# Shaping a minibinder against a Xanthomonas tail assembly chaperone

The target was a tail assembly chaperone from Xanthomonas, possibly one domain of the full protein, and the starting design was a helical minibinder of 93 residues.

Target sequence: MSIKRGQAPKKIAAPLKFAGVAEKFQLDVVFINRKPSEVDALIAEGKSVSEVILFLLDSWDTDYPLSVEGINELEDDHMGVCQGIIQGYYRARRVDLEKN

Starting design: EEEEEEEEEEEEEEEADEIMAKLLILIFELQRHIRNNKLSEEEIEEIIRAFEEIADEAEEFFRENPRFRRYERIVRKKIKRARKLLREFRRRQ

Structure prediction before any mutation:
């Protein structure tokens, strides 16, 4: 099957697994598949990390509000979650040459 | 042997994703500090040091992973802006 314009997924469901010394948990998210130029624009506008994460998320399965405040609260409670969400976004978007 | 090679490739991809996340987080965090006009001289110097560290790490990483090249320009621009703020701070003293 050949690839054609317009076939990129618009949203990507991803399970994000986190582990630390004292806890393990999973955050199921749906990412919005944003173009790299759109993320670059947020850098140019001086947005915060939480604003970028909100831009990348369609939904998530936690009762923290999906908002800058909720993302900040989640990070305050679970240090490193923002990095993990961003890492998970790039993992979710990446295509790799398939091995035989 | 094939299982070991596949595991090494997965680790390299995960490392690249982690570096990308760290790079973006640092860019966003440090640029917010640069926009704060109430920074002390010491804070401006710390910001310059942090971006210089990113630039050093990114240069080596760009050599191996060219998909990150566009962020080198952003980091260099932020260093220039921070140095301009430091000169302005010192001139006002």
């Amino acid at each position: 099957m050949s690839i054609k314009r317009g076939q990129a997924p618009k949203k990507i469901a991803a399970p994000l697994k986190f582990a630390g010394v004292a806890e393990k948990f999973q955050l199921d998210v749906v990412f919005i598949n944003r173009k790299p130029s759109e993320v670059d624009a947020l850098i140019a506008e001086g947005k915060s990390v939480s604003e970028v994460i909100l831009f990348l998320l369609d939904s998530w399965d936690t009762d923290y509000p999906l908002s800058v405040e909720g993302i900040n609260e989640l990070e305050d409670d679970h240090m490193g979650v923002c990095q993990g969400i961003i890492q998970g976004y790039y993992r979710a978007r990446r295509v790799d040459l398939e091995k035989n | 042997e094939e299982e070991e090679e596949e595991e090494e490739e997965e680790e390299e991809e995960e490392e690249a994703d982690e570096i990308m996340a760290k790079l973006l987080i640092l860019i966003f965090e440090l640029q917010r500090h640069i926009r704060n006009n109430k920074l002390s001289e010491e804070e401006i110097e710390e910001i310059i040091r942090a971006f210089e560290e990113i630039a050093d790490e990114a240069e080596e990483f760009f050599r191996e992973n060219p998909r990150f090249r566009r962020y080198e320009r952003i980091v260099r621009k932020k260093i220039k802006r921070a140095r301009k703020l430091l000169r302005e701070f010192r001139r006002r003293q």

All structures and binding outcomes described here were computed, and none was measured.

The binder's first helix lay across a largely helical face of the target. Near its beginning, the acidic E9 formed a salt bridge with target K99, while E13 and D17 paired with target R94. In the middle, binder M20, A21, L24, I25 and F28 covered a hydrophobic surface that included target L42, I43, V49, V52, I86 and Y90. Farther along, binder R32 and R35 reached the target loop around G46 and S48. The third helix contributed R70 and Y71, beside target D40 and I43.

Each design was built on the current lead, the best sequence up to that point, and compared with it.

## 1. E6S/Q31L

With E6S/Q31L, the modelled interface deteriorated sharply, and the binder could no longer be placed reliably. Both positions were in the first helix, where E6 had only grazed target K99 and Q31 had rested on target I43. Leucine would seem a natural partner for isoleucine, so these contacts offered little explanation. The starting design remained the lead.

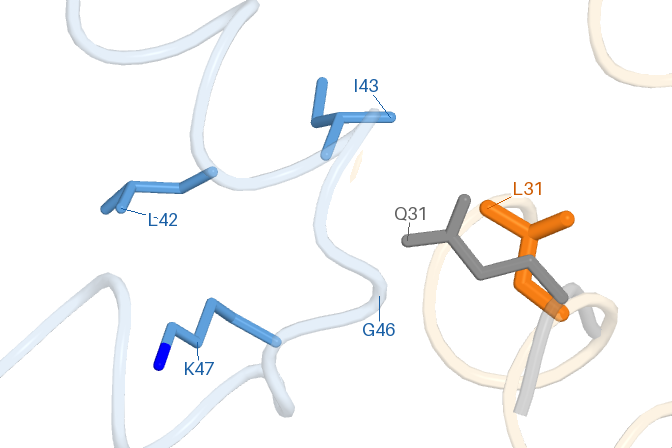
Q31L near target L42, I43, G46 and K47, with the old side chain gray, the new one orange and target residues blue. The close-ups each come from a single predicted structure, whose polar contacts are dashed; the text goes by what most predictions agree on, which may be fewer bonds.

## 2. E13Y/D17Y

The modelled interface improved with E13Y/D17Y. Both acids had paired with target R94, but E13 also sat near the like charge of target D96. Y13 kept the packing on R94 and hydrogen-bonded to D96. Y17 lay against target Q87, Y90, R91 and R94 and hydrogen-bonded to R94, while binder E10 took up a salt bridge to that arginine.

Tyrosine offers a broad ring for long side chains to lie on, plus a polar tip. The pair probably added packing and relieved repulsion without sacrificing charge pairing. This design became the current lead.

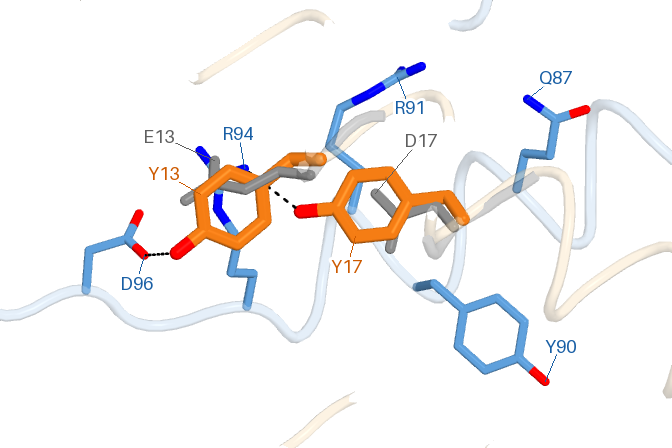
E13Y and D17Y among target Q87, Y90, R91, R94 and D96.

## 3. E14L/M20Q

E14L/M20Q caused a large deterioration in the modelled interface, leaving no dependable binding arrangement. Binder E14 had formed a salt bridge with target R91, and M20 had packed against target Y90. Leucine cannot pair with a charge, and glutamine is a more polar neighbor for an aromatic ring, so either change could have been responsible.

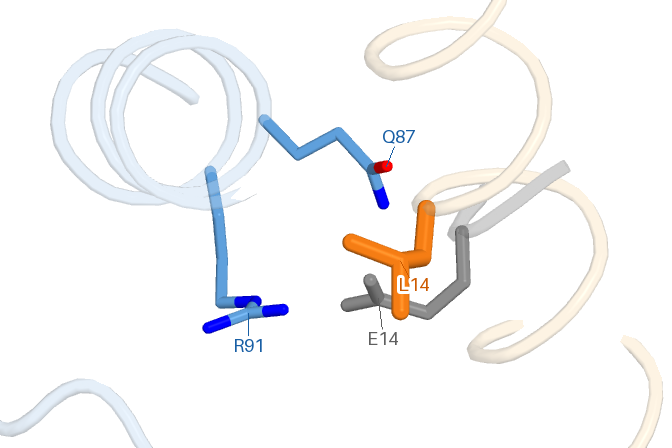
E14L near target Q87 and R91, overlaid on the lead's pose.

## 4. E10I/Y13F

Under E10I/Y13F, the modelled interface deteriorated severely, and the binder's position became uncertain. Isoleucine removed the charge with which E10 had engaged target R94, and phenylalanine lacked the hydroxyl that Y13 had offered target D96. The pair may have left this charged patch short of polar partners.

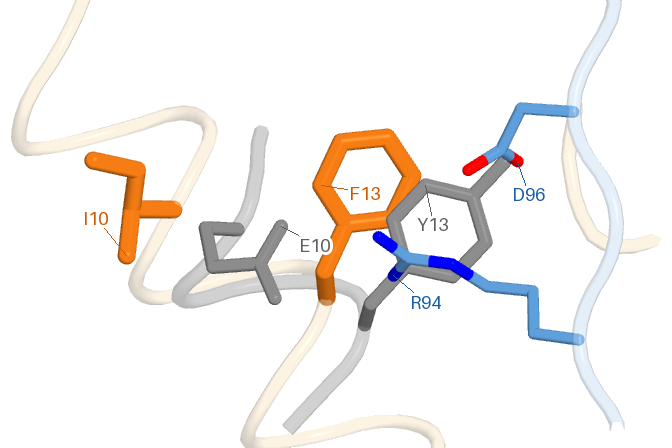
E10I and Y13F beside target R94 and D96, superimposed on the lead's pose.

## 5. L24Q/R70Y

L24Q/R70Y also made the modelled interface deteriorate greatly, with no trustworthy placement. In the lead, L24 sat against target V39 and I86, whereas R70, in the third helix, only brushed target R94, V95 and D96. A polar amide in the hydrophobic center was the likelier problem, though it was not tested alone.

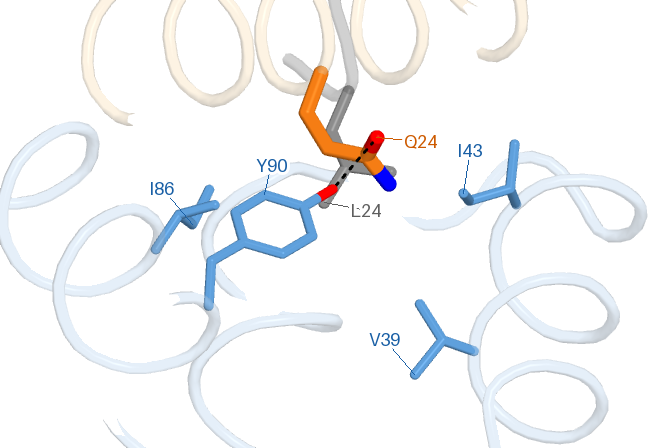
L24Q with target V39, I43, I86 and Y90.

## 6. Y17V/I25M

The modelled interface deteriorated with Y17V/I25M. Valine still touched target Q87 and Y90, but lost the tyrosine's contacts with R91 and R94, including the hydrogen bond. M25 kept target V49 and Q83 while exchanging I86 for C82, and binder L24 moved from target V39 and I86 to Y90. Both the shorter reach at position 17 and the rearranged center may have mattered.

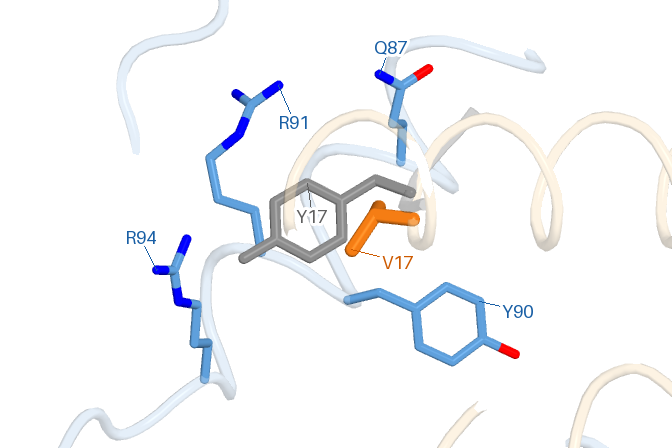
Y17V facing target Q87, Y90, R91 and R94.

## 7. E10A/L24F

A steep deterioration of the modelled interface followed E10A/L24F, and no convincing complex emerged. Alanine, like isoleucine before it, could not keep the salt bridge from position 10 to target R94. Phenylalanine kept position 24 hydrophobic, but its rigid ring may have fitted poorly where leucine had met target V39 and I86.

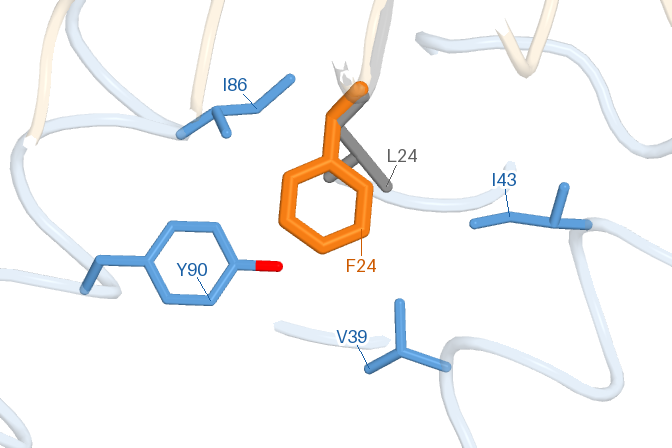
L24F beside target V39, I43, I86 and Y90.

## 8. E9Q/E18F

With E9Q/E18F, the modelled interface deteriorated heavily, and the binder found no well-defined position. E9Q removed the charge that had paired with target K99. E18F put a large nonpolar ring where glutamate had lain against the polar target Q87. Lost attraction and crowding were both plausible causes.

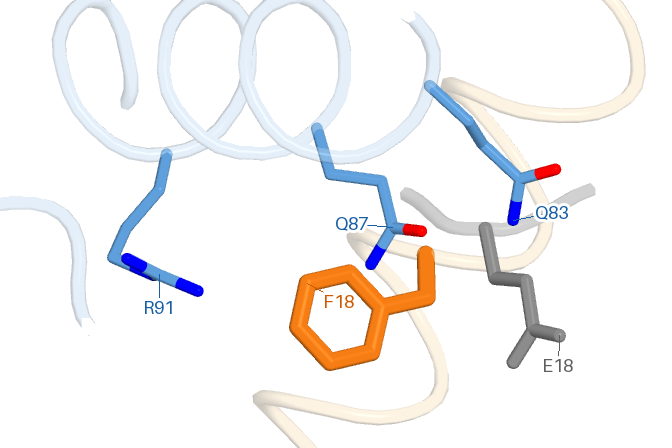
E18F near target Q83, Q87 and R91, placed on the lead's pose.

## 9. E18I/F28A

E18I/F28A led to a major deterioration of the modelled interface, again without a reliable arrangement. Binder F28 had nestled among target V39, L42, I43, K47 and V52, a space that alanine's methyl group could hardly fill. That loss was the more obvious explanation, although a branched hydrophobe at position 18, beside target Q87, may have added to it.

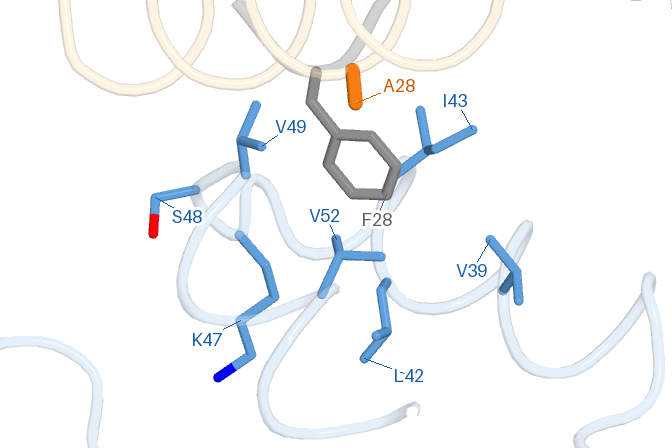
F28A with target V39, L42, I43, K47, S48, V49 and V52, overlaid on the lead's pose.

## 10. A21Q/R32G

The modelled interface deteriorated drastically with A21Q/R32G, and the binding geometry was left unresolved. The small A21 had fitted against target I86 and Q87, where glutamine might have lacked room. Glycine removed the side chain with which R32 had touched target S48, and it also tends to destabilize helices. The design 2 sequence stayed the current lead.

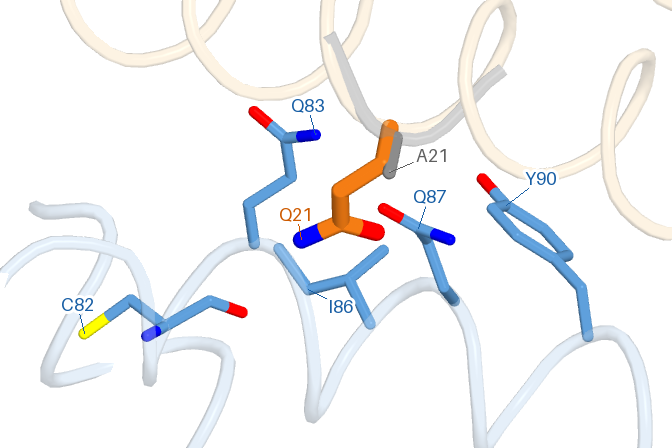
A21Q among target C82, Q83, I86, Q87 and Y90, superimposed on the lead's pose.

## 11. E18S/R81L

E18S/R81L improved the modelled interface. Where E18 had rested on target Q87, the shorter serine hydrogen-bonded to target Q83. In the third helix, L81 packed on target I43 as arginine had, but without bringing a charge to that nonpolar side chain.

A small polar residue may have suited the target's glutamines better than the earlier phenylalanine or isoleucine, though the credit could not be separated from R81L. Binder Y17 lost its packing on target R94, and A21 its contact with Q87, yet this design became the current lead.

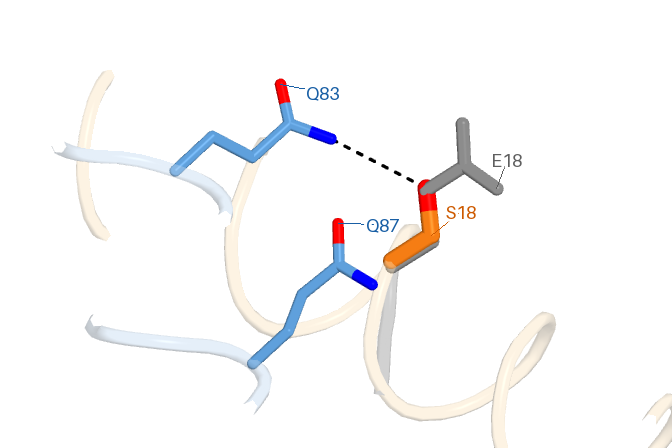
E18S next to target Q83 and Q87.

## 12. K22L/E29N

The modelled interface deteriorated markedly with K22L/E29N. Binder K22 had packed on target Q83, and E29 on target V49, but their replacements only skimmed these partners. Binder F28 also lost target V39, and R35 lost target E45. New hydrogen bonds from binder E14 to target Q87 did not compensate, suggesting that the long side chains along this edge had helped seat the helix.

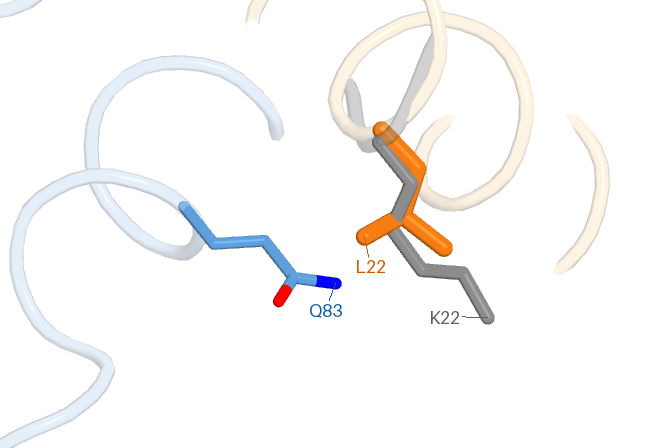
K22L beside target Q83.

## 13. E6P/R83A

E6P/R83A improved the modelled interface and became the current lead. Binder E6 had scarcely reached target K99, and P6 made no lasting contact. Binder position 83, in the third helix, had no persistent target partner before or after. Elsewhere, binder R35 gained a hydrogen bond to the backbone of target A44. The effect may have come indirectly through the binder's shape, but local contacts did not explain it.

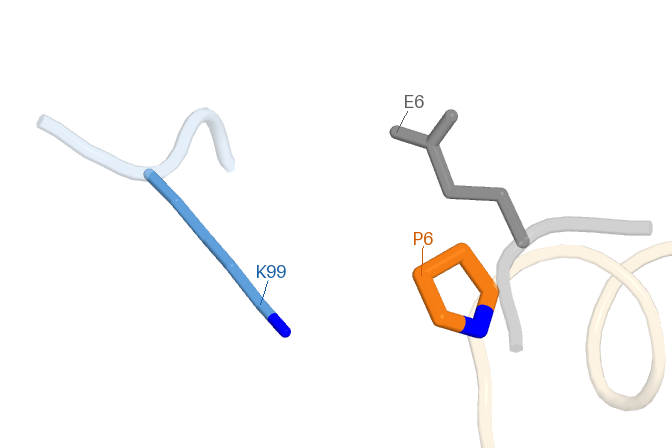
E6P and target K99.

## 14. Y13F/I25M

With Y13F/I25M, the modelled interface deteriorated. F13 packed on target R94 much as Y13 did in this lead. M25 again traded target I86 for C82, while binder S18 and K22 lost their contacts with target Q83, and L24 lost target V39. Gains at binder E14 and Y17 were not enough. The echo of design 6 suggested that branched isoleucine fitted better than flexible methionine, although I25M never appeared alone.

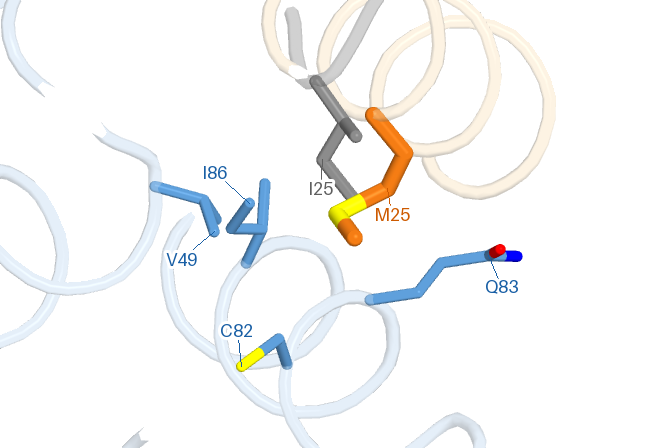
I25M among target V49, C82, Q83 and I86.

## 15. E29A/R35A

E29A/R35A brought a large deterioration in the modelled interface. Binder R35 had hydrogen-bonded to the backbone of target A44 and packed on E45, whereas E29 had only lightly touched target V49. Neither alanine kept a stable contact. Losing the arginine probably loosened this end of the helix, but a contribution from E29A could not be excluded.

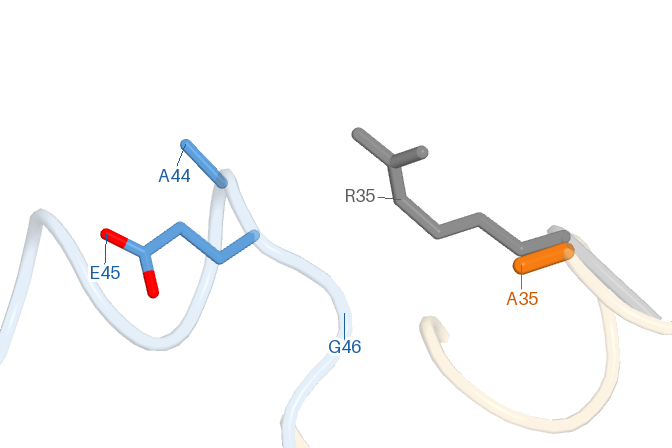
R35A near target A44, E45 and G46.

## 16. M20Q/E29L

The modelled interface deteriorated sharply with M20Q/E29L. Q20 still lay against target Y90, while L29 lost the faint contact with target V49. Binder S18 lost its hydrogen bond to target Q83 and F28 its packing on V39, although E14 gained hydrogen bonds to target Q87. Methionine may have been the better partner for Y90. However, every design that replaced E29 also fared badly, so that glutamate may have mattered more than its contacts implied.

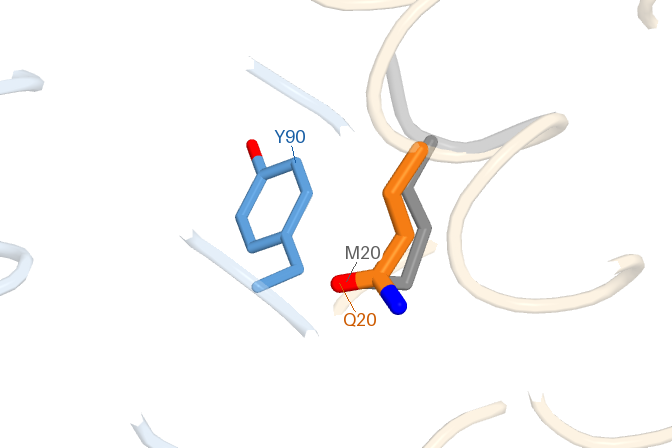
M20Q against target Y90.

## What the predictions favor for this target

The best sequence was design 13, carrying E6P/E13Y/D17Y/E18S/R81L/R83A. Its modelled interface was greatly improved over the start and was predicted with confidence.

Final design: EEEEEPEEEEEEYEEAYSIMAKLLILIFELQRHIRNNKLSEEEIEEIIRAFEEIADEAEEFFRENPRFRRYERIVRKKIKLAAKLLREFRRRQ

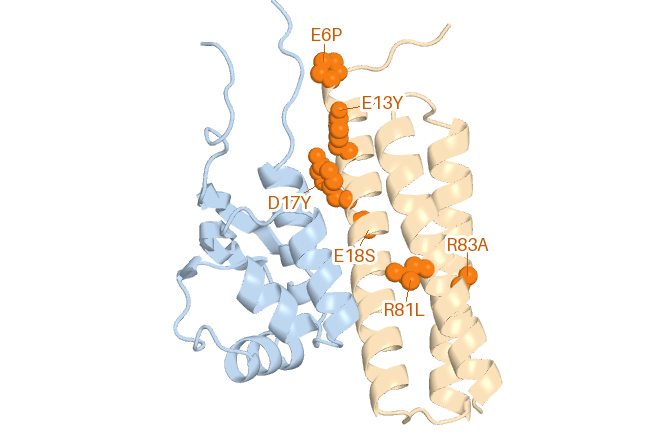
The final complex, with the target pale blue, the binder pale orange and side chains that differ from the start as orange spheres.

Because substitutions came in pairs, preferences at single positions remained inferences. The predictions favored a closely fitted hydrophobic center on the binder's first helix: M20 on target Y90, a small A21 against I86, aliphatic L24 and I25 across target V39, V49 and I86, and a large aromatic F28 among target V39, L42, I43 and V52. Binder I27 and Q31 added cover for target I43.

At the target's R91 and R94, they favored tyrosines at binder positions 13 and 17, supported by acidic E10 and E14. Target Q83 was suited by a small hydrogen-bonding residue at binder position 18 and a long lysine at 22. Toward the helix's far end, binder R32 and R35 held the region from target A44 to S48, while K78 in the third helix paired with target D40.

The modelled results argued against making the center polar, shrinking F28 or Y17, enlarging A21, or exchanging I25 for methionine. They also cautioned against stripping the surrounding salt bridges, R35 or E29, and against bulky hydrophobes facing the target's glutamines.